Nanobody design against the flagellar protein FliT

The target is the flagellar protein FliT from Paucidesulfovibrio, or possibly one domain of it. The site is a largely helical surface where hydrophobic side chains lie among charged and polar ones. The binder is a 122-residue nanobody, numbered sequentially along its chain rather than by an antibody scheme. Every structure and outcome here is computed, with no binding measured in an assay.

Target sequence: MSSALELLEQATCTAQEEMRLLREGDLDGAAELARRREFLVAESWRLRDESVEKRMLEALQRLQDLHQGIVGEARRQREDVRQELQQLQGKRKRSVAYGSQRRHPGAGMPRFVNRMG

Starting nanobody: QVQLQESGGGLVQAGGSLRLSCAASGTIFSPAFSGWYRQAPGKERELVASIHDRGSTNYADSVKGRFTISRDNAKNTVYLQMNSLKPEDTAVYYCAVLSFRSGAGLGFNLYWGQGTQVTVSS

In the starting model, the binder's Ala32 and Phe33 (CDR1) and Leu98 and Phe100 (CDR3) gather around target Trp45. Binder Phe108 lies against target Val41, Leu60, Leu63 and Gln64. In CDR2, Ser50 and His52 hydrogen-bond to target Glu53, while the framework reaches target Lys54, Leu57 and Gln61. Each mutant is made from the best design so far, called the template, and compared with it.

1. H52L in CDR2 and G105L in CDR3 together send computed binding sharply down. His52 rests against target Glu53 and hydrogen-bonds to it, whereas leucine has no polar group and only grazes Glu53, Trp45 and Arg48. Binder Ser50 also loses its bond to Glu53. Leu105, like the glycine it replaces, makes only marginal contact with target Arg37 and Glu38. Depriving the Glu53 carboxylate of its partners is a plausible cost, but the effects of the changes cannot be separated. The starting design remains the template.

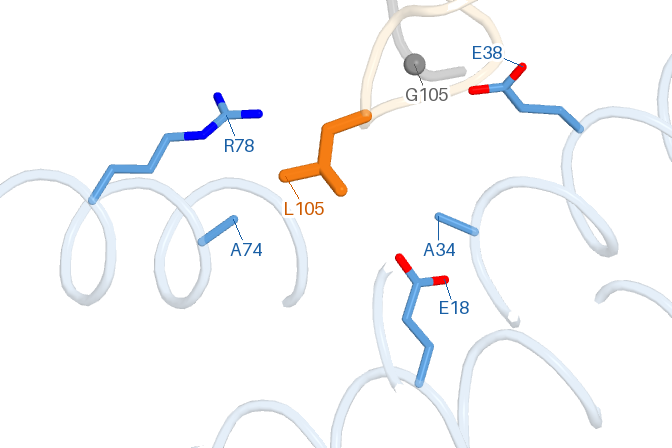
G105L with target Glu18, Ala34, Glu38, Ala74 and Arg78; in the close-ups the old side chain is gray, the new one orange and target residues blue. The close-ups each come from a single predicted structure, whose polar contacts are dashed; the text goes by what most predictions agree on, which may be fewer bonds.

2. With A104S in CDR3, predicted binding is improved. Ala104 has no stable contact with the target, and serine only brushes target Glu38. A small hydroxyl may suit this polar edge better than a methyl group, but so faint a contact does not explain the gain. This mutant becomes the template.

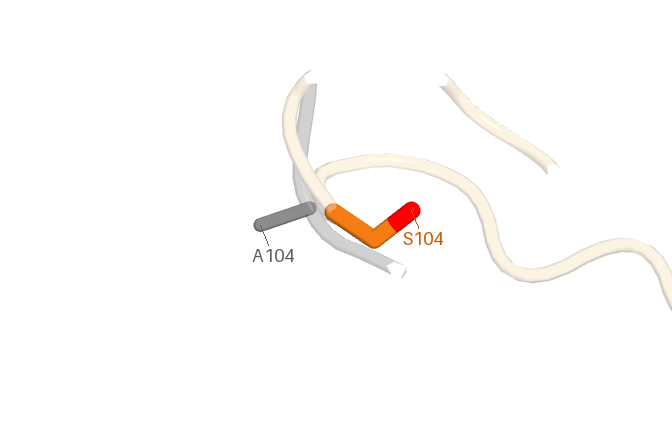
A104S, with no target residue near enough to be drawn.

3. L98I in CDR3 reduces predicted binding. Leu98 sits against target Trp45 and Leu60; isoleucine keeps Trp45 but exchanges Leu60 for Leu57. Elsewhere, binder Leu106 gains target Leu63 and binder Leu47 leaves target Glu53. The isomers are equally large and similarly hydrophobic, so shape is the likely issue, since isoleucine branches closer to the backbone. Leu98 stays.

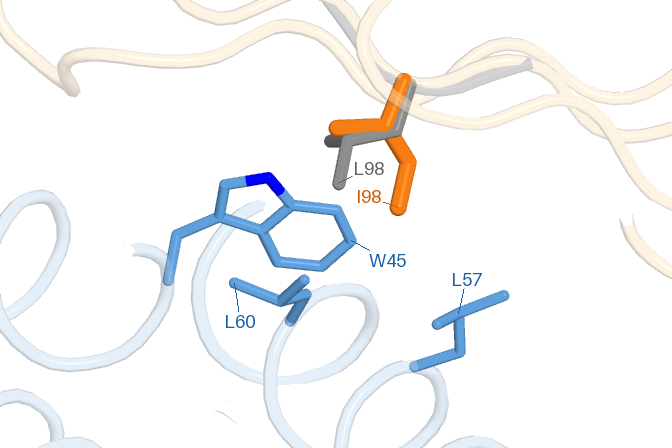
L98I with target Trp45, Leu57 and Leu60.

4. Computed binding goes up with H52Y in CDR2. Histidine engages target Glu53, while the larger tyrosine ring spreads across target Trp45, Glu53 and Leu57. The hydrogen bonds from binder positions 50 and 52 to Glu53 disappear, but the neighboring residues gain others: binder Asp53 to target Trp45, and binder Arg54 to the backbone of target Arg46 and Arg48. Broader coverage of the hydrophobic surface may account for the gain. Tyr52 joins Ser104 in the template.

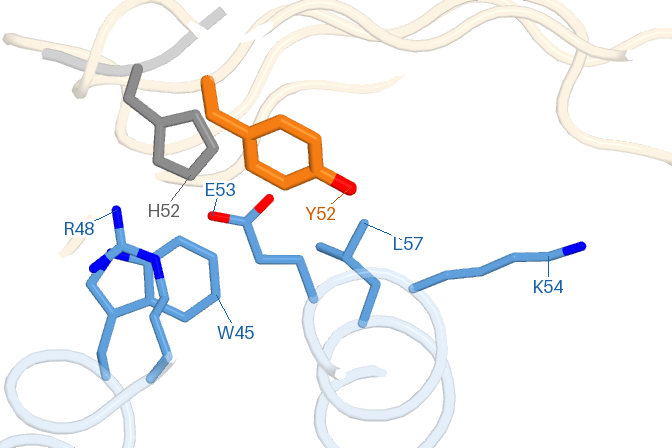
H52Y with target Trp45, Arg48, Glu53, Lys54 and Leu57.

5. L98W in CDR3 brings a large drop in computed binding. Tryptophan retains leucine's contact with target Leu60 but loses Trp45, and the nanobody shifts on the target. Hydrogen bonds break from binder Arg54 to the target Arg48 backbone and from framework Trp112 to target Gln61. The indole is probably too bulky for this space, disturbing both ends of the interface. The template is kept.

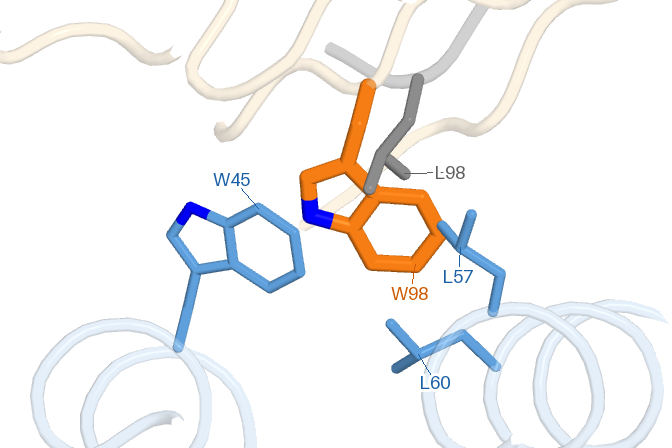
L98W with target Trp45, Leu57 and Leu60.

6. Predicted binding is greatly reduced by Y52R in CDR2. Arginine forms a salt bridge with target Glu50, but it gives up the ring's contacts with Trp45, Glu53 and Leu57 and brings a positive charge close to target Arg48. Binder Asp53 and Arg54 also lose their hydrogen bonds. On this surface of mixed charge, a salt bridge apparently cannot make up for the lost packing and nearby repulsion. Tyr52 is retained.

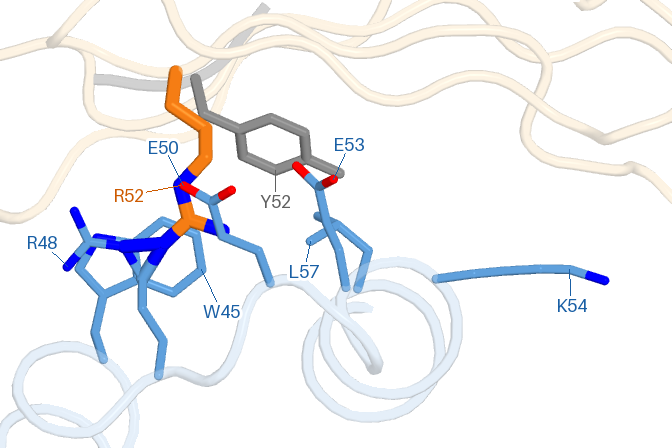
Y52R with target Trp45, Arg48, Glu50, Glu53, Lys54 and Leu57.

7. For L98F in CDR3, computed binding goes down steeply. Phenylalanine touches target Trp45 and Leu60 just as leucine does, so its own contacts do not explain the result. In CDR2, Tyr52 gains a hydrogen bond to target Glu53 but leaves Leu57, and the binder's bonds to target Trp45 and the Arg46 backbone are lost. Taken with isoleucine and tryptophan, this suggests that position 98 needs leucine's particular shape as well as its hydrophobicity. The change is discarded.

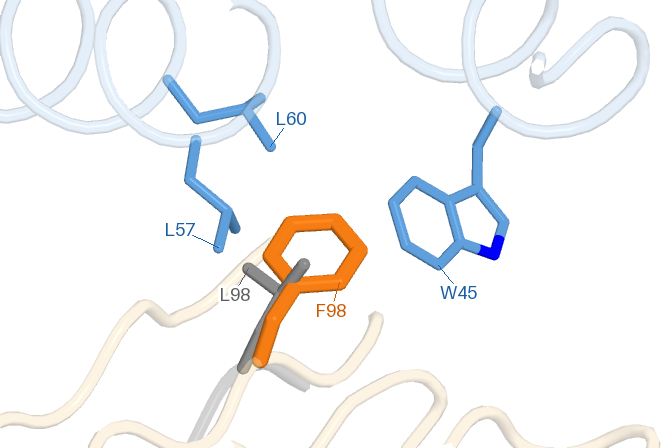
L98F with target Trp45, Leu57 and Leu60.

8. D53S in CDR2 combined with F108S in CDR3 leaves predicted binding greatly reduced. The mutant cannot be placed reliably on the target, so its contacts are unknown. In the template, binder Asp53 hydrogen-bonds to target Trp45 and forms a salt bridge with Arg48, while Phe108 covers target Val41, Leu60, Leu63 and Gln64. Serine offers neither the charge nor the broad nonpolar face. Uncovering that hydrophobic patch is a likely cost, though neither change is tested alone. Neither is carried forward.

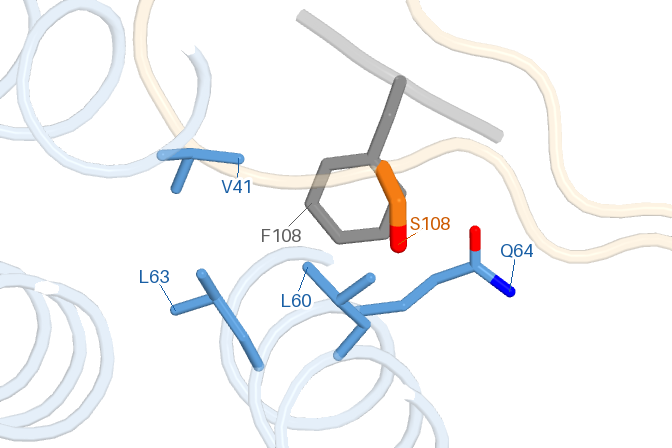
F108S, with the mutant laid onto the earlier design's pose, beside target Val41, Leu60, Leu63 and Gln64.

9. F100Y in CDR3 makes computed binding go down by a wide margin. Phe100 lies against target Val41 and Trp45, while tyrosine keeps only Trp45. The hydrogen bonds from binder Asp53 and Arg54 to the target also vanish. The only added group is a hydroxyl, which finds no bonding partner on the target and may be poorly accommodated in these nonpolar surroundings. The template keeps Phe100.

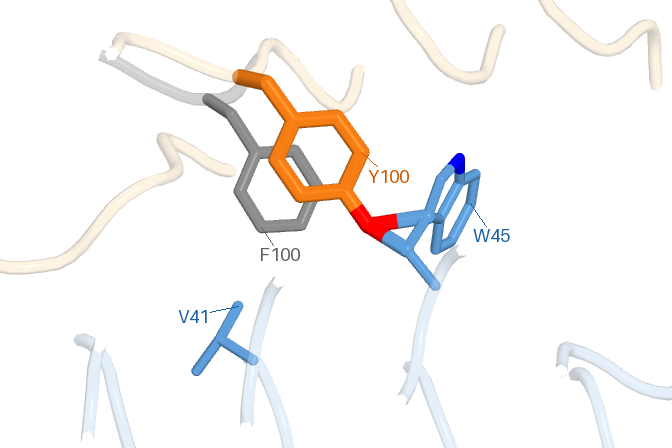
F100Y, with the old binder laid onto the new pose, beside target Val41 and Trp45.

10. R54S in CDR2 leaves predicted binding essentially unchanged. Binder Arg54 hydrogen-bonds to the backbone of target Arg46 and Arg48, but also lies against the like-charged Arg48 side chain. Serine makes no lasting contact. The nanobody shifts, losing the bond from its Asp53 to target Trp45, while binder Phe33 and Leu47 meet target Glu53 and binder Tyr37 meets Leu57. The arginine's bonds seem dispensable, perhaps because repulsion offsets them or the new contacts replace them. The template stands.

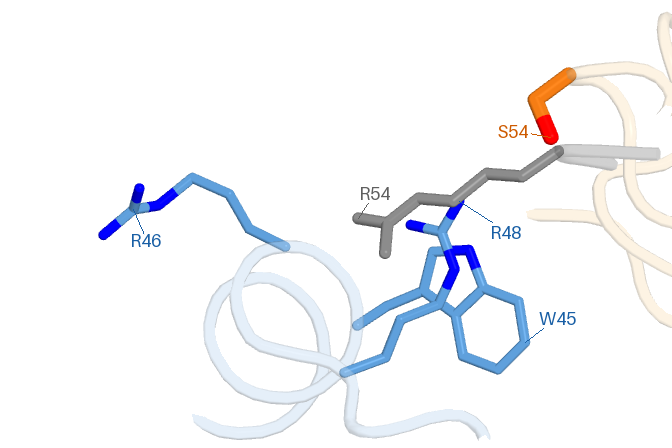
R54S with target Trp45, Arg46 and Arg48.

11. When F100W and L110T are made together in CDR3, computed binding goes down. Trp100 preserves the contacts with target Val41 and Trp45. Thr110 hydrogen-bonds to target Gln64, as the Leu110 backbone does, but lacks leucine's packing against Gln61. Binder Leu98 loses target Trp45, Phe108 loses target Leu63, and Trp112 loses its bond to target Gln61. Binder Asp53 also comes near the like-charged target Glu53. The hydrophobic cluster appears loosened, and either change could be responsible. Both are dropped.

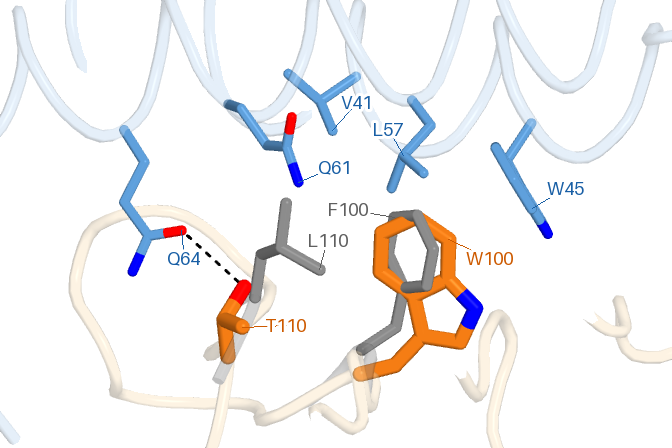
F100W and L110T with target Val41, Trp45, Leu57, Gln61 and Gln64.

12. Predicted binding is about the same with R54Y and N58L, both in CDR2. Tyr54 gives up the arginine's bonds to the target backbone and only skims target Arg48. Leu58 remains peripheral, like the asparagine, just reaching target Glu50 and Glu53. Binder Tyr52 loses target Glu53 and Leu57, while framework Tyr37 gains a hydrogen bond to Glu53 and contact with target Lys54. Losses and gains seem to balance, and the template does not change.

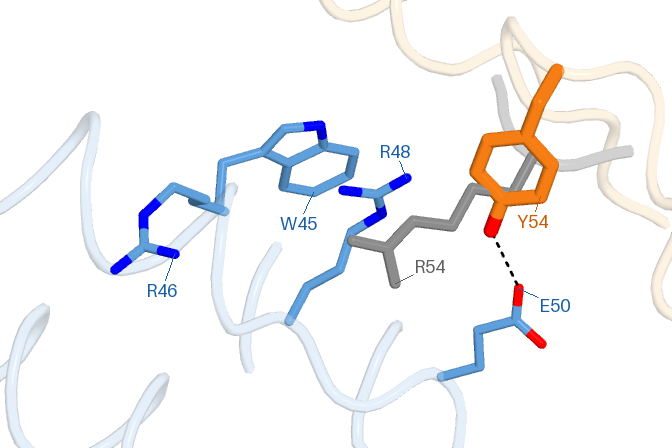
R54Y with target Trp45, Arg46, Arg48 and Glu50.

13. Y52T with D53P in CDR2 causes a large fall in computed binding. Threonine hardly reaches target Arg48 and leaves the tyrosine's contacts with Trp45, Glu53 and Leu57 unfilled. Proline loses the aspartate's hydrogen bond to target Trp45 and salt bridge to Arg48, and binder Arg54 lets go of the target backbone. Much of CDR2 disengages, whether from the missing ring, proline's constraint on the loop, or both. The mutant is set aside.

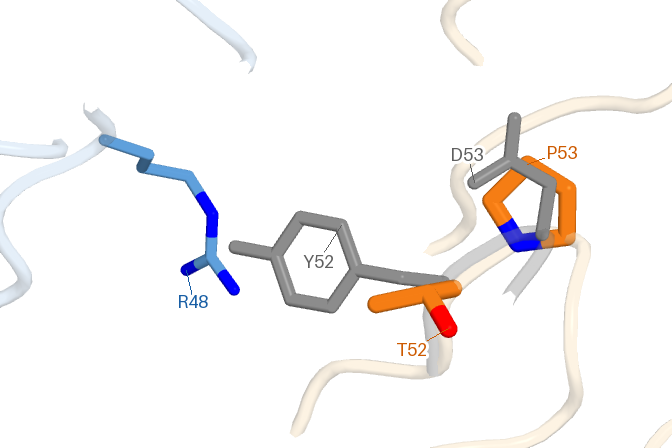
Y52T and D53P, with the old binder laid onto the new pose, beside target Arg48.

14. S56L in CDR2 has no clear effect on predicted binding. Ser56 rests against target Glu50, which leucine only grazes. Binder Phe33 gains target Glu53, and the framework gains contacts with target Leu57 and Lys54. The CDR2 contacts lost with L98F, to target Leu57, Trp45 and Arg46, are lost here too, which suggests that they alone do not explain that mutant's drop. Ser56 stays.

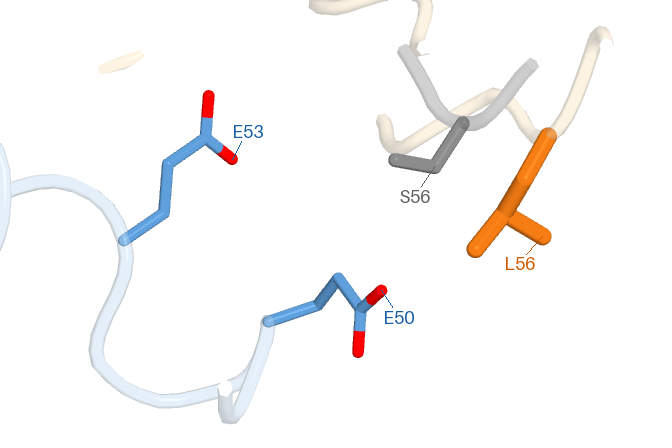
S56L with target Glu50 and Glu53.

15. F33Y in CDR1 with R54G in CDR2 improves predicted binding. In the template, Phe33 contacts target Leu57; tyrosine keeps this, adds packing against Trp45 and Glu53, and hydrogen-bonds to Glu53. Gly54 has no steady contact, so the arginine's backbone bonds and its repulsion with target Arg48 both go. In the framework, Tyr37 settles against target Lys54 and Leu57, and Glu44 forms a salt bridge with Lys54. Binder Tyr52 leaves Leu57, and binder Asp53 loses its bond to target Trp45. Tyr33 is an appealing explanation because removing Arg54 was neutral earlier, but glycine may also alter the loop, and neither change is isolated. Both enter the template.

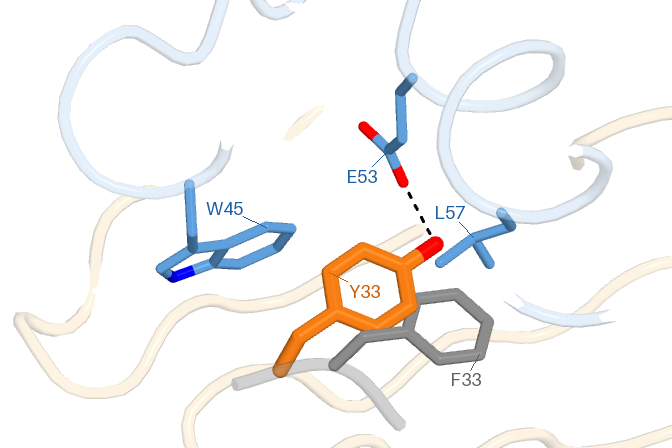
F33Y with target Trp45, Glu53 and Leu57.

16. With Y52H, which restores the original CDR2 residue, predicted binding is effectively unchanged. Tyr52 now lies against target Trp45, Arg48, Glu50 and Glu53 and hydrogen-bonds to Glu53. Histidine packs only against Trp45 but bonds to both Arg48 and Glu53, while binder Leu47 and Asn58 lose their contacts with Glu53. Tyrosine's earlier advantage seems to depend on its surroundings, perhaps because Tyr33 now covers the same target residues. The template keeps Tyr52.

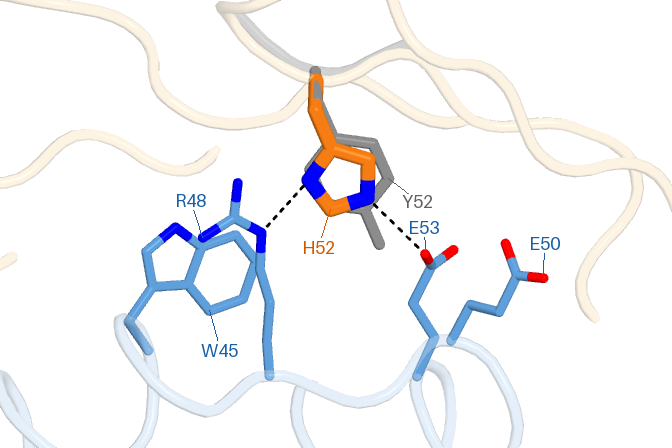
Y52H with target Trp45, Arg48, Glu50 and Glu53.

The best design is mutant 15, carrying F33Y, H52Y, R54G and A104S. Its predicted binding is greatly improved over the start, and its interface is modelled with confidence.

Final nanobody: QVQLQESGGGLVQAGGSLRLSCAASGTIFSPAYSGWYRQAPGKERELVASIYDGGSTNYADSVKGRFTISRDNAKNTVYLQMNSLKPEDTAVYYCAVLSFRSGSGLGFNLYWGQGTQVTVSS

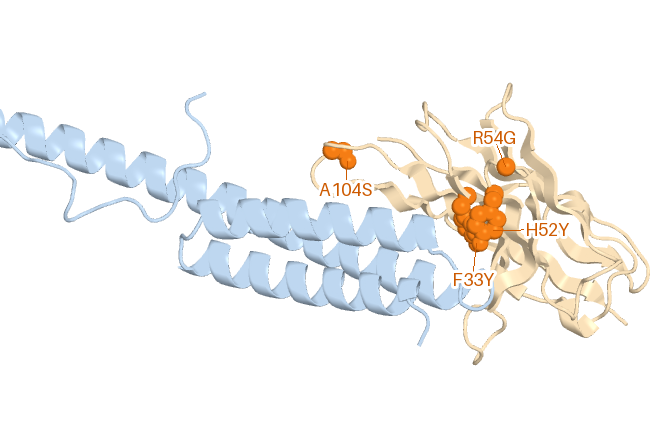
The whole final complex, with the target pale blue, the binder pale orange and side chains that differ from the start shown as orange spheres.

The predictions favor a binder that closely fits the hydrophobic surface formed by target Val41, Trp45, Leu57, Leu60 and Leu63. Binder position 98 prefers leucine, lying against target Trp45 and Leu60, and position 100 prefers phenylalanine beside Trp45. Phe108 and Leu110 extend this packing and are sensible to keep, although they were only replaced alongside other changes.

At target Glu53, the predictions favor rings that can both pack and hydrogen-bond: tyrosine at binder position 33, supported by a paired change, and tyrosine or, in the final setting, histidine at 52. Binder Ser50 and Asn58 add bonds to that carboxylate, while framework Glu44 pairs with target Lys54 and Trp112 bonds to target Gln61. Serine is favored over alanine at binder position 104 for unclear reasons, and positions 54, 56 and 58 appear tolerant.

The predictions argue against isoleucine or aromatic rings at binder position 98, a hydroxyl on the ring at 100, and arginine at 52 near target Arg48. Mutants with leucine or threonine at 52 also fare poorly, though each carries a second change.